A surface built from helices poses a chemical problem for a binder: it must cover exposed aromatic and aliphatic side chains while accommodating the charged groups beside them. Here that surface belonged to a coiled coil domain-containing protein from Cyanophyceae, and the starting design was a 63-residue helical minibinder.

Target sequence: MTTQTPTNLSKQAYQERVKAELDKLNAQIDELKAKAQQAKADTEIQYQNQIEELTTKRDAAFKKLEELQEAGEDAWKDIQTGFELAWKDLQTSFENAINKFQ

Starting binder: MSFEEAAHESFRELRRLARARGFSDDLIDDILREYMEGFPPEFREPLERAFEAERAEAAAESQ

Backbone model:
């Protein structure tokens, strides 16, 4: 049985993922705003509720970007090193569990 | 030690390390979820249980 290695997540790669999610949310919000402008009153309220939900998610993504920008590269590298070590320990535990039943 | 117990300890140590570097629990949770996706699907249930148990433990410690 083969255990997969976790994704090697650099700070830059993670920031790019969060920026991509932010861009997607902004595009969805813009689309819903355009639909709300064309909608009748009762349907417009439904679009406004969806816009509010997506705006909350957009704001959370923006806060993550702020945290990543405030963190230094050394802090992120320490986290990555810790993840790699914990991953190896987890793989060892998995292998021991399998061998226990041979 | 079981796989679920090993996962719980790993998440605890990772959270402790990341908190020491100034990362918020929300960001730490996102990063941990990214690493959990690297495991085969048959491990998702015990990983999820370990993740939720460790989150609850960490939240109690913030009191």
């Amino acid at each position: 049985m083969t255990t997969q290695t976790p994704t090697n997540l650099s700070k830059q790669a993670y920031q790019e993922r969060v920026k991509a999610e932010l861009d997607k949310l902004n595009a969805q919000i813009d689309e819903l705003k355009a639909k709300a402008q064309q909608a009748k009153a009762d349907t417009e309220i439904q679009y406004q509720n969806q816009i509010e939900e997506l705006t909350t998610k957009r704001d959370a993504a923006f806060k993550k970007l702020e945290e990543l920008q405030e963190a230094g590269e050394d802090a992120w590298k320490d986290i990555q090193t810790g993840f790699e070590l914990a991953w190896k320990d987890l793989q060892t535990s998995f292998e021991n569990a399998i061998n226990k039943f041979q | 030690m079981s796989f679920e117990e090993a996962a719980h300890e790993s998440f605890r140590e990772l959270r402790r390390l990341a908190r020491a570097r100034g990362f918020s629990d929300d960001l730490i949770d996102d990063i941990l979820r990214e690493y959990m996706e690297g495991f085969p699907p048959e491990f998702r249930e015990p990983l999820e249980r370990a993740f939720e148990a460790e989150r609850a433990e960490a939240a109690a410690e913030s009191q």

All structures and binding outcomes below were computed, and only experiments could confirm them. Each mutant was compared with the parent sequence, meaning the best design up to that point.

## F43M

The F43M mutant had higher predicted affinity than the starting binder. In helix 3, phenylalanine had touched target M1 and F94. Methionine kept only the latter contact, binder E42 also settled against target F94, and binder R21 lost target I79. A flexible chain may have fitted beside the target's ring more easily. F43M was carried forward.

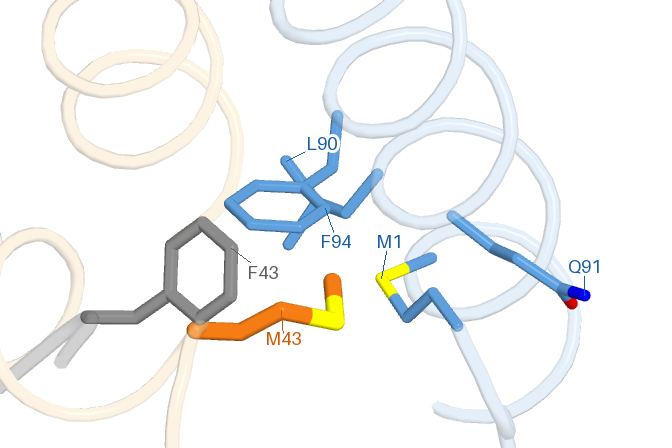
F43M beside target M1, L90, Q91 and F94, with the old side chain gray, the new one orange and target residues blue. In every panel, a dashed line is a polar contact in that particular model; some don't hold up in repeat predictions, and the text doesn't count them.

## S10L+L14A+E34T+F39Y

The binder with S10L+L14A+E34T+F39Y was a weaker predicted hit than the parent sequence. Binder L10 added target A86 and W87, and binder Y39 traded target L90 for Q91. However, binder A14 lost target G82 and A86, and binder T34 gave up the salt bridge to target R17. The new packing apparently did not repay these losses, though no single mutation could be blamed.

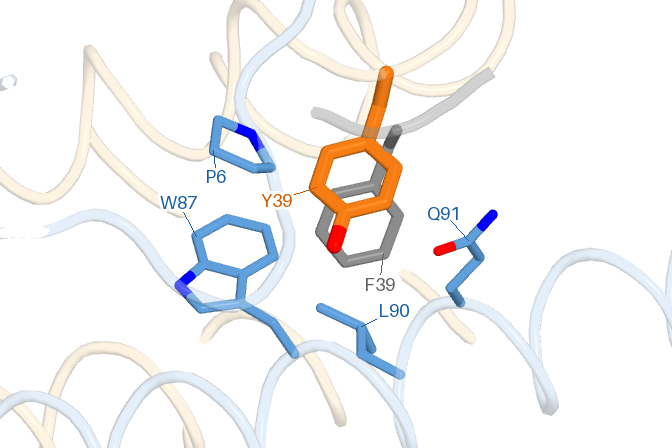
F39Y with target P6, W87, L90 and Q91.

## L14M

With L14M, the modelled grip on the target loosened. This helix 1 leucine had lain against target G82, F83 and A86, and methionine exchanged the glycine for target W87. Small residues such as glycine and alanine leave a hollow on a helix, which leucine may have filled more snugly.

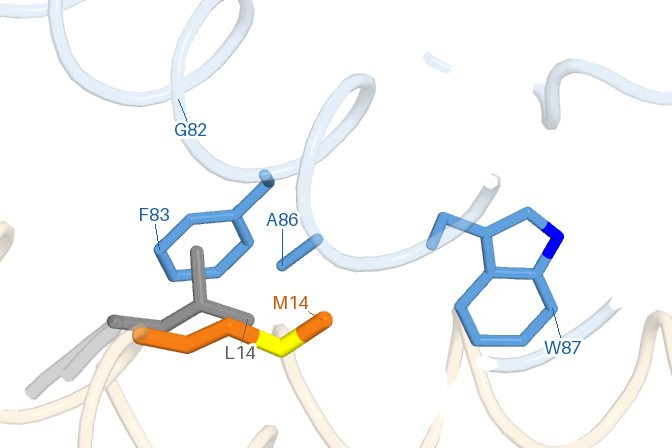
L14M with target G82, F83, A86 and W87.

## L14V

L14V lowered the computed affinity. No reliable bound arrangement emerged, so the new contacts were unknown. Valine is shorter than leucine and less favorable in helices, and it may have fallen short of target G82, F83 and A86.

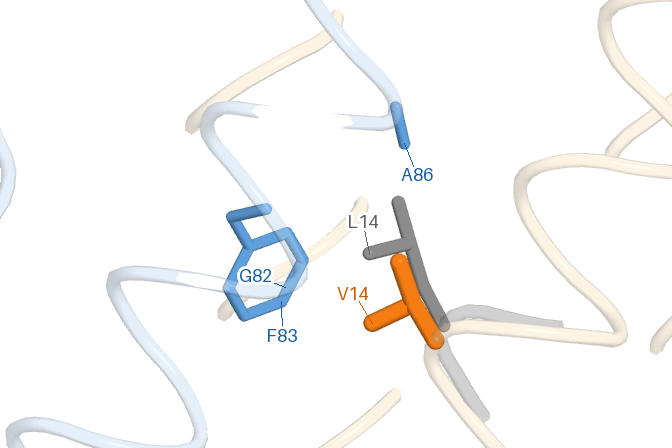
L14V with target G82, F83 and A86.

## A6N

The A6N mutant was similar to the parent sequence in predicted affinity. In helix 1, alanine had only grazed target L90 and S93, whereas asparagine hydrogen-bonded to that serine. An exposed hydrogen bond competes with water, which may explain the lack of benefit. The mutation was not kept.

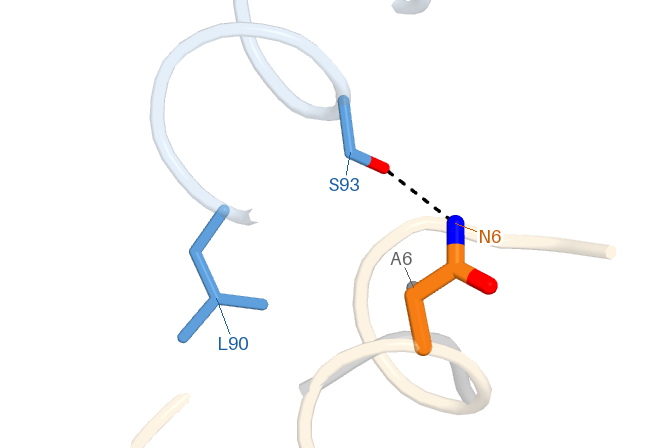
A6N with target L90 and S93.

## E34D

The binder with E34D was predicted to be a comparable hit, and the parent sequence stayed. The shorter acid in helix 2 preserved the salt bridge to target R17 but lost target L9, while binder D30 lost its hydrogen bond to target Y14. Those losses seemed to cost little.

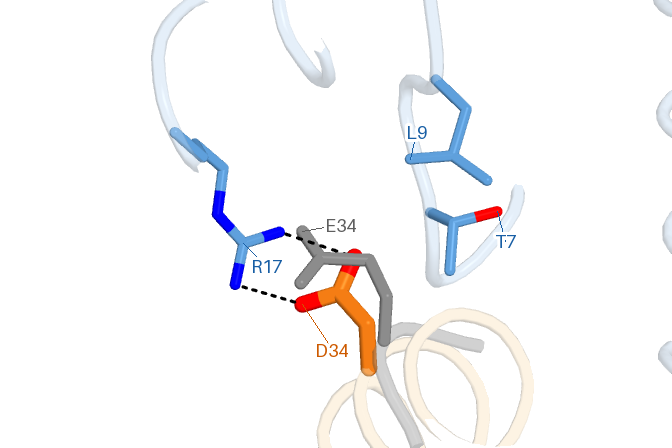
E34D with target T7, L9 and R17.

## R21N+L27E+Y35M+F39Y

The predicted grip of R21N+L27E+Y35M+F39Y loosened sharply, and the mutant could not be placed with confidence. In the parent sequence, binder R21 had paired with target D78, binder L27 had covered target Y14 and L68, and both replaced rings had met target W87. Removing a salt bridge while putting charge on a nonpolar patch plausibly contributed.

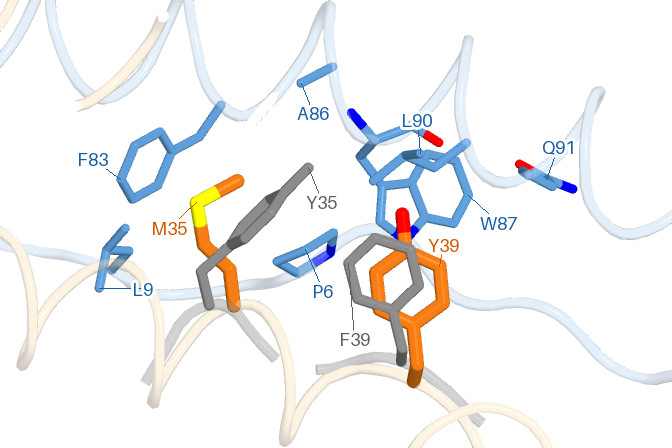
Y35M and F39Y laid onto the parent's pose, near target F83, W87 and L90.

## A6L

A6L left the computed affinity essentially unchanged and was not adopted. Leucine reached target L90, which alanine had merely brushed, but binder S10 lost its contact with that residue. Despite added packing on target A75 and I79 elsewhere, the net effect resembled an exchange of contacts.

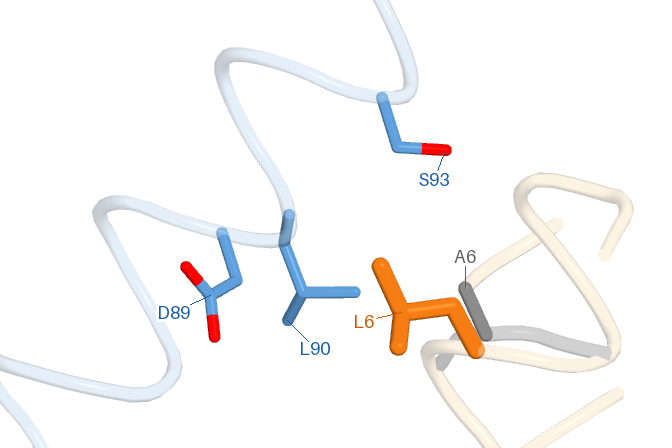
A6L with target D89, L90 and S93.

## L27H

The L27H mutant had far lower predicted affinity than the parent sequence and no dependable binding geometry. This helix 2 leucine had rested on target Y14 and L68. Histidine's flat, polar ring was probably a poor match for that hydrophobic spot.

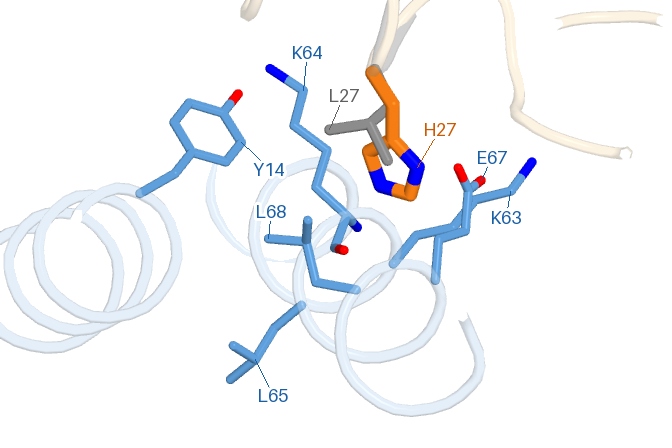
L27H laid onto the parent's pose, near target Y14, K64, E67 and L68.

## F3V+L17Y+D30H+Y35A

The binder with F3V+L17Y+D30H+Y35A was a much weaker predicted hit, and its placement was uncertain. Binder F3 had covered target L90, S93 and F94, binder L17 had touched target I79, and binder Y35 had met target P6, F83 and W87. Trimming those rings likely sacrificed buried surface, and D30H removed the acid facing target K64. The separate costs remained unknown.

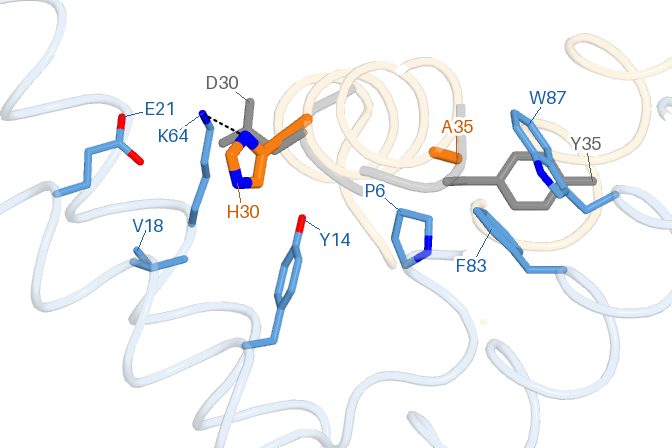
Y35A and D30H near target Y14, K64, F83 and W87.

## A7I+F23L+L27A+P40H

With A7I+F23L+L27A+P40H, the modelled grip loosened greatly, leaving no trustworthy complex. Binder A7 and P40 had made little contact, but the binder's loop residue F23 had nestled against target A71, W76 and I79. Shrinking it together with binder L27 may have hollowed out this end of the interface, although the other mutations could also have mattered.

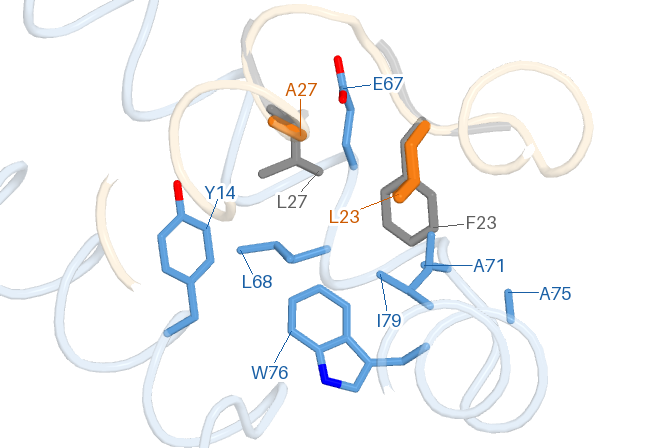
F23L and L27A laid onto the parent's pose, near target Y14, L68, W76 and I79.

## D30P

D30P cut the computed affinity severely, and no clear binding mode remained. Aspartate had hydrogen-bonded to target Y14 and formed a salt bridge with target K64. Proline can do neither and, lacking a backbone amide hydrogen, may also have distorted binder helix 2.

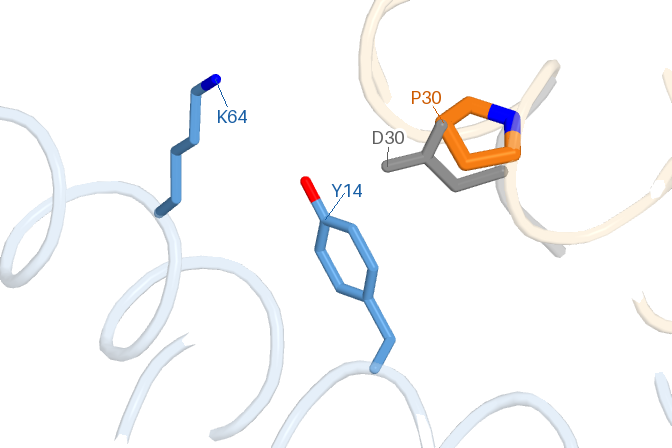
D30P with target Y14 and K64.

## L14I+L27F+Y35L+G38Q

The L14I+L27F+Y35L+G38Q mutant had far lower predicted affinity, with unresolved contacts. Binder positions 14 and 35, which had faced target F83, and position 27, which had faced target Y14, all received hydrophobic replacements. This suggested that shape mattered as well as greasiness, though added bulk at binder G38, near target W87, could have contributed.

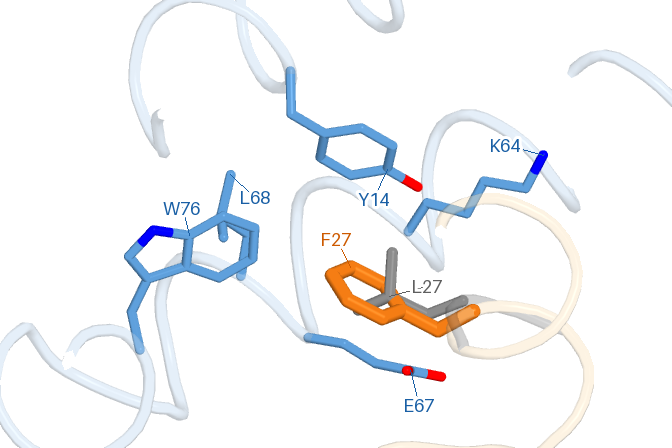
L27F with target Y14, K64, E67, L68 and W76.

## S24K+D26E+E42V+M43F

The binder with S24K+D26E+E42V+M43F was a far weaker predicted hit and found no convincing position on the target. The binder's loop residue S24 had hydrogen-bonded to target E67 through both backbone and side chain, while binder E42 and M43 had leaned on target F94. Reversing F43M probably hurt, and losing the serine hydroxyl may have added to the cost.

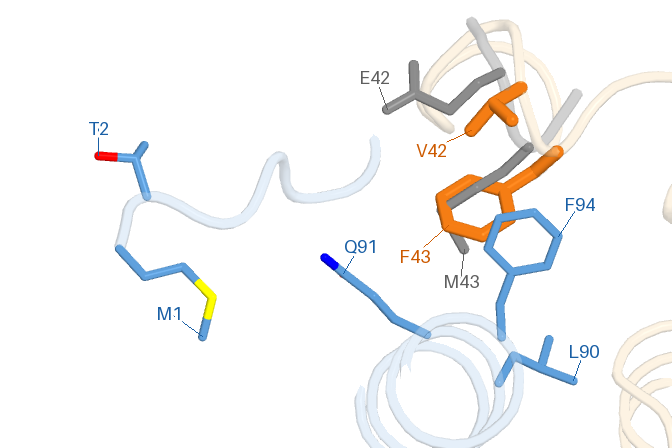
M43F and E42V near target M1, L90, Q91 and F94.

## M43I

The expected grip of M43I loosened, and its contacts could not be assigned reliably. Methionine had lain against target F94. Since phenylalanine and isoleucine both fared worse here, an unbranched, flexible chain seemed the better fit.

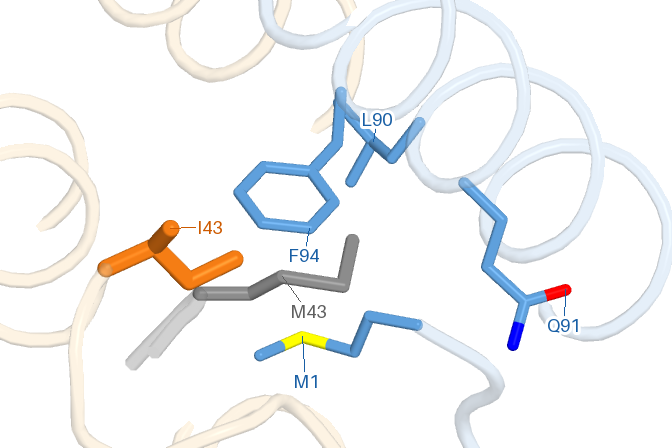
M43I with target M1, L90, Q91 and F94.

## E34W

E34W raised the predicted affinity greatly. Glutamate had touched target L9 and formed a salt bridge with target R17. Tryptophan gave up the charge pair but spread across target L9, A13, Y14, R17 and W76, and binder F23 gained target A75. The broad indole probably covered a largely nonpolar patch that glutamate, aspartate and threonine could not fill. This mutant became the parent sequence.

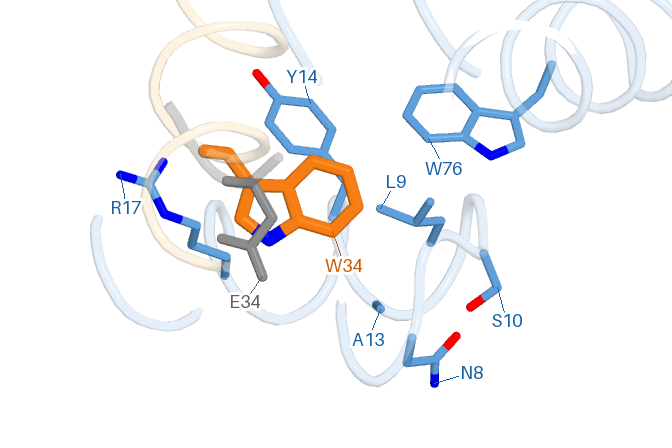
E34W near target L9, A13, Y14, R17 and W76.

## A18M+I31L+Y35F+F39M

The A18M+I31L+Y35F+F39M mutant had higher predicted affinity than the parent sequence. Binder M18 reached target I79 and F83, where alanine had made scant contact, while binder positions 31 and 32 let go of target F83. Binder F35 lost target L9 and tyrosine's hydrogen bonds to the target backbone, but added target A86 and L90. Binder M39 retained target W87 and L90. Hydrophobic repacking probably accounted for the gain, and all four mutations were carried forward without individual credit.

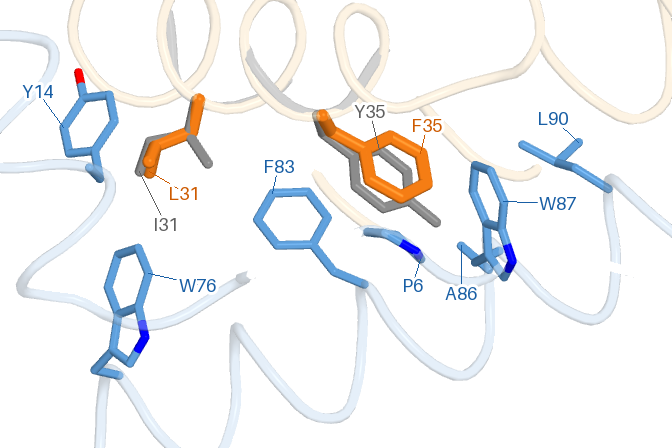
Y35F and I31L near target Y14, W76, F83, W87 and L90.

## D30L+L31I+M39A+L47F

The binder with D30L+L31I+M39A+L47F was a much weaker predicted hit, with no credible bound structure. Binder D30 had by now paired with target R17 as well as K64, which leucine could not do. Alanine was probably too short to replace binder M39 against target W87 and L90. Neither effect was separated from the other mutations.

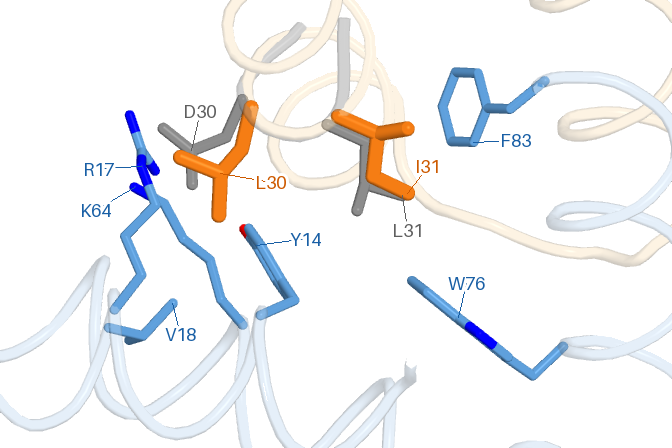
D30L and L31I laid onto the parent's pose, near target Y14, R17, K64 and W76.

## L27R

With L27R, the modelled grip loosened drastically, and the binder's position became uncertain. Leucine had fitted among target Y14, K64, E67 and L68. Despite the nearby glutamate, arginine probably paid heavily for burying its charge beside a lysine. Like L27H, this pointed to a need for nonpolar packing.

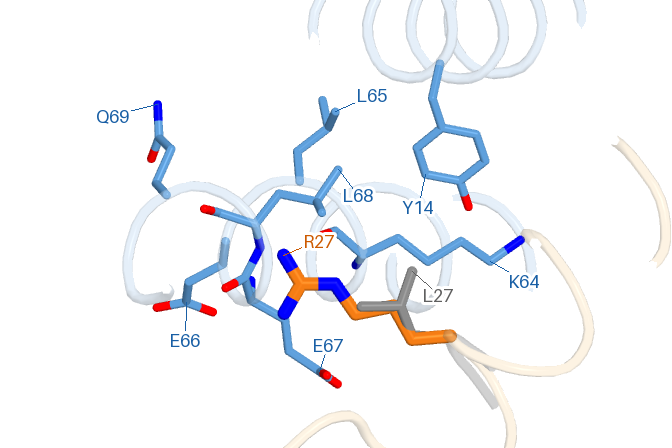
L27R laid onto the parent's pose, near target Y14, K64, E67 and L68.

## The design and its interface

The best design carried A18M+I31L+E34W+Y35F+F39M+F43M. It was predicted to bind far better than the starting binder, with a confidently modelled interface.

Final binder: MSFEEAAHESFRELRRLMRARGFSDDLIDDLLRWFMEGMPPEMREPLERAFEAERAEAAAESQ

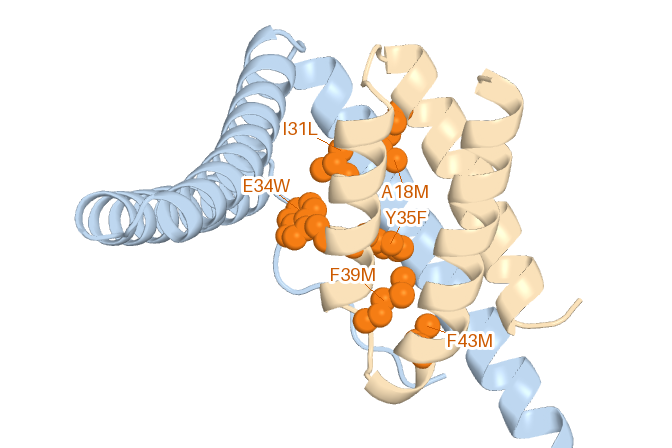
The whole final complex, with the target pale blue, the binder pale orange and side chains that differ from the start as orange spheres.

The predictions favored a closely fitted hydrophobic face. The clearest gain came from tryptophan at binder position 34, against target Y14, W76 and their neighbors. Leucine was preferred at binder position 14, over target G82, F83 and A86, and at binder position 27, against target Y14 and L68. Flexible methionine suited binder position 43, beside target F94. Binder M18, L31, F35 and M39 were supported as a group, while binder F3 and F23 supplied aromatic packing toward either end.

Around that face, the favored design kept polar partners: binder R21 for target D78, binder S24 for target E67, and binder D30 for target Y14, R17 and K64. Extra contact at binder position 6 brought no predicted benefit. The predictions argued against polar or charged side chains at binder position 27, proline at 30, and beta-branched replacements at 14 and 43.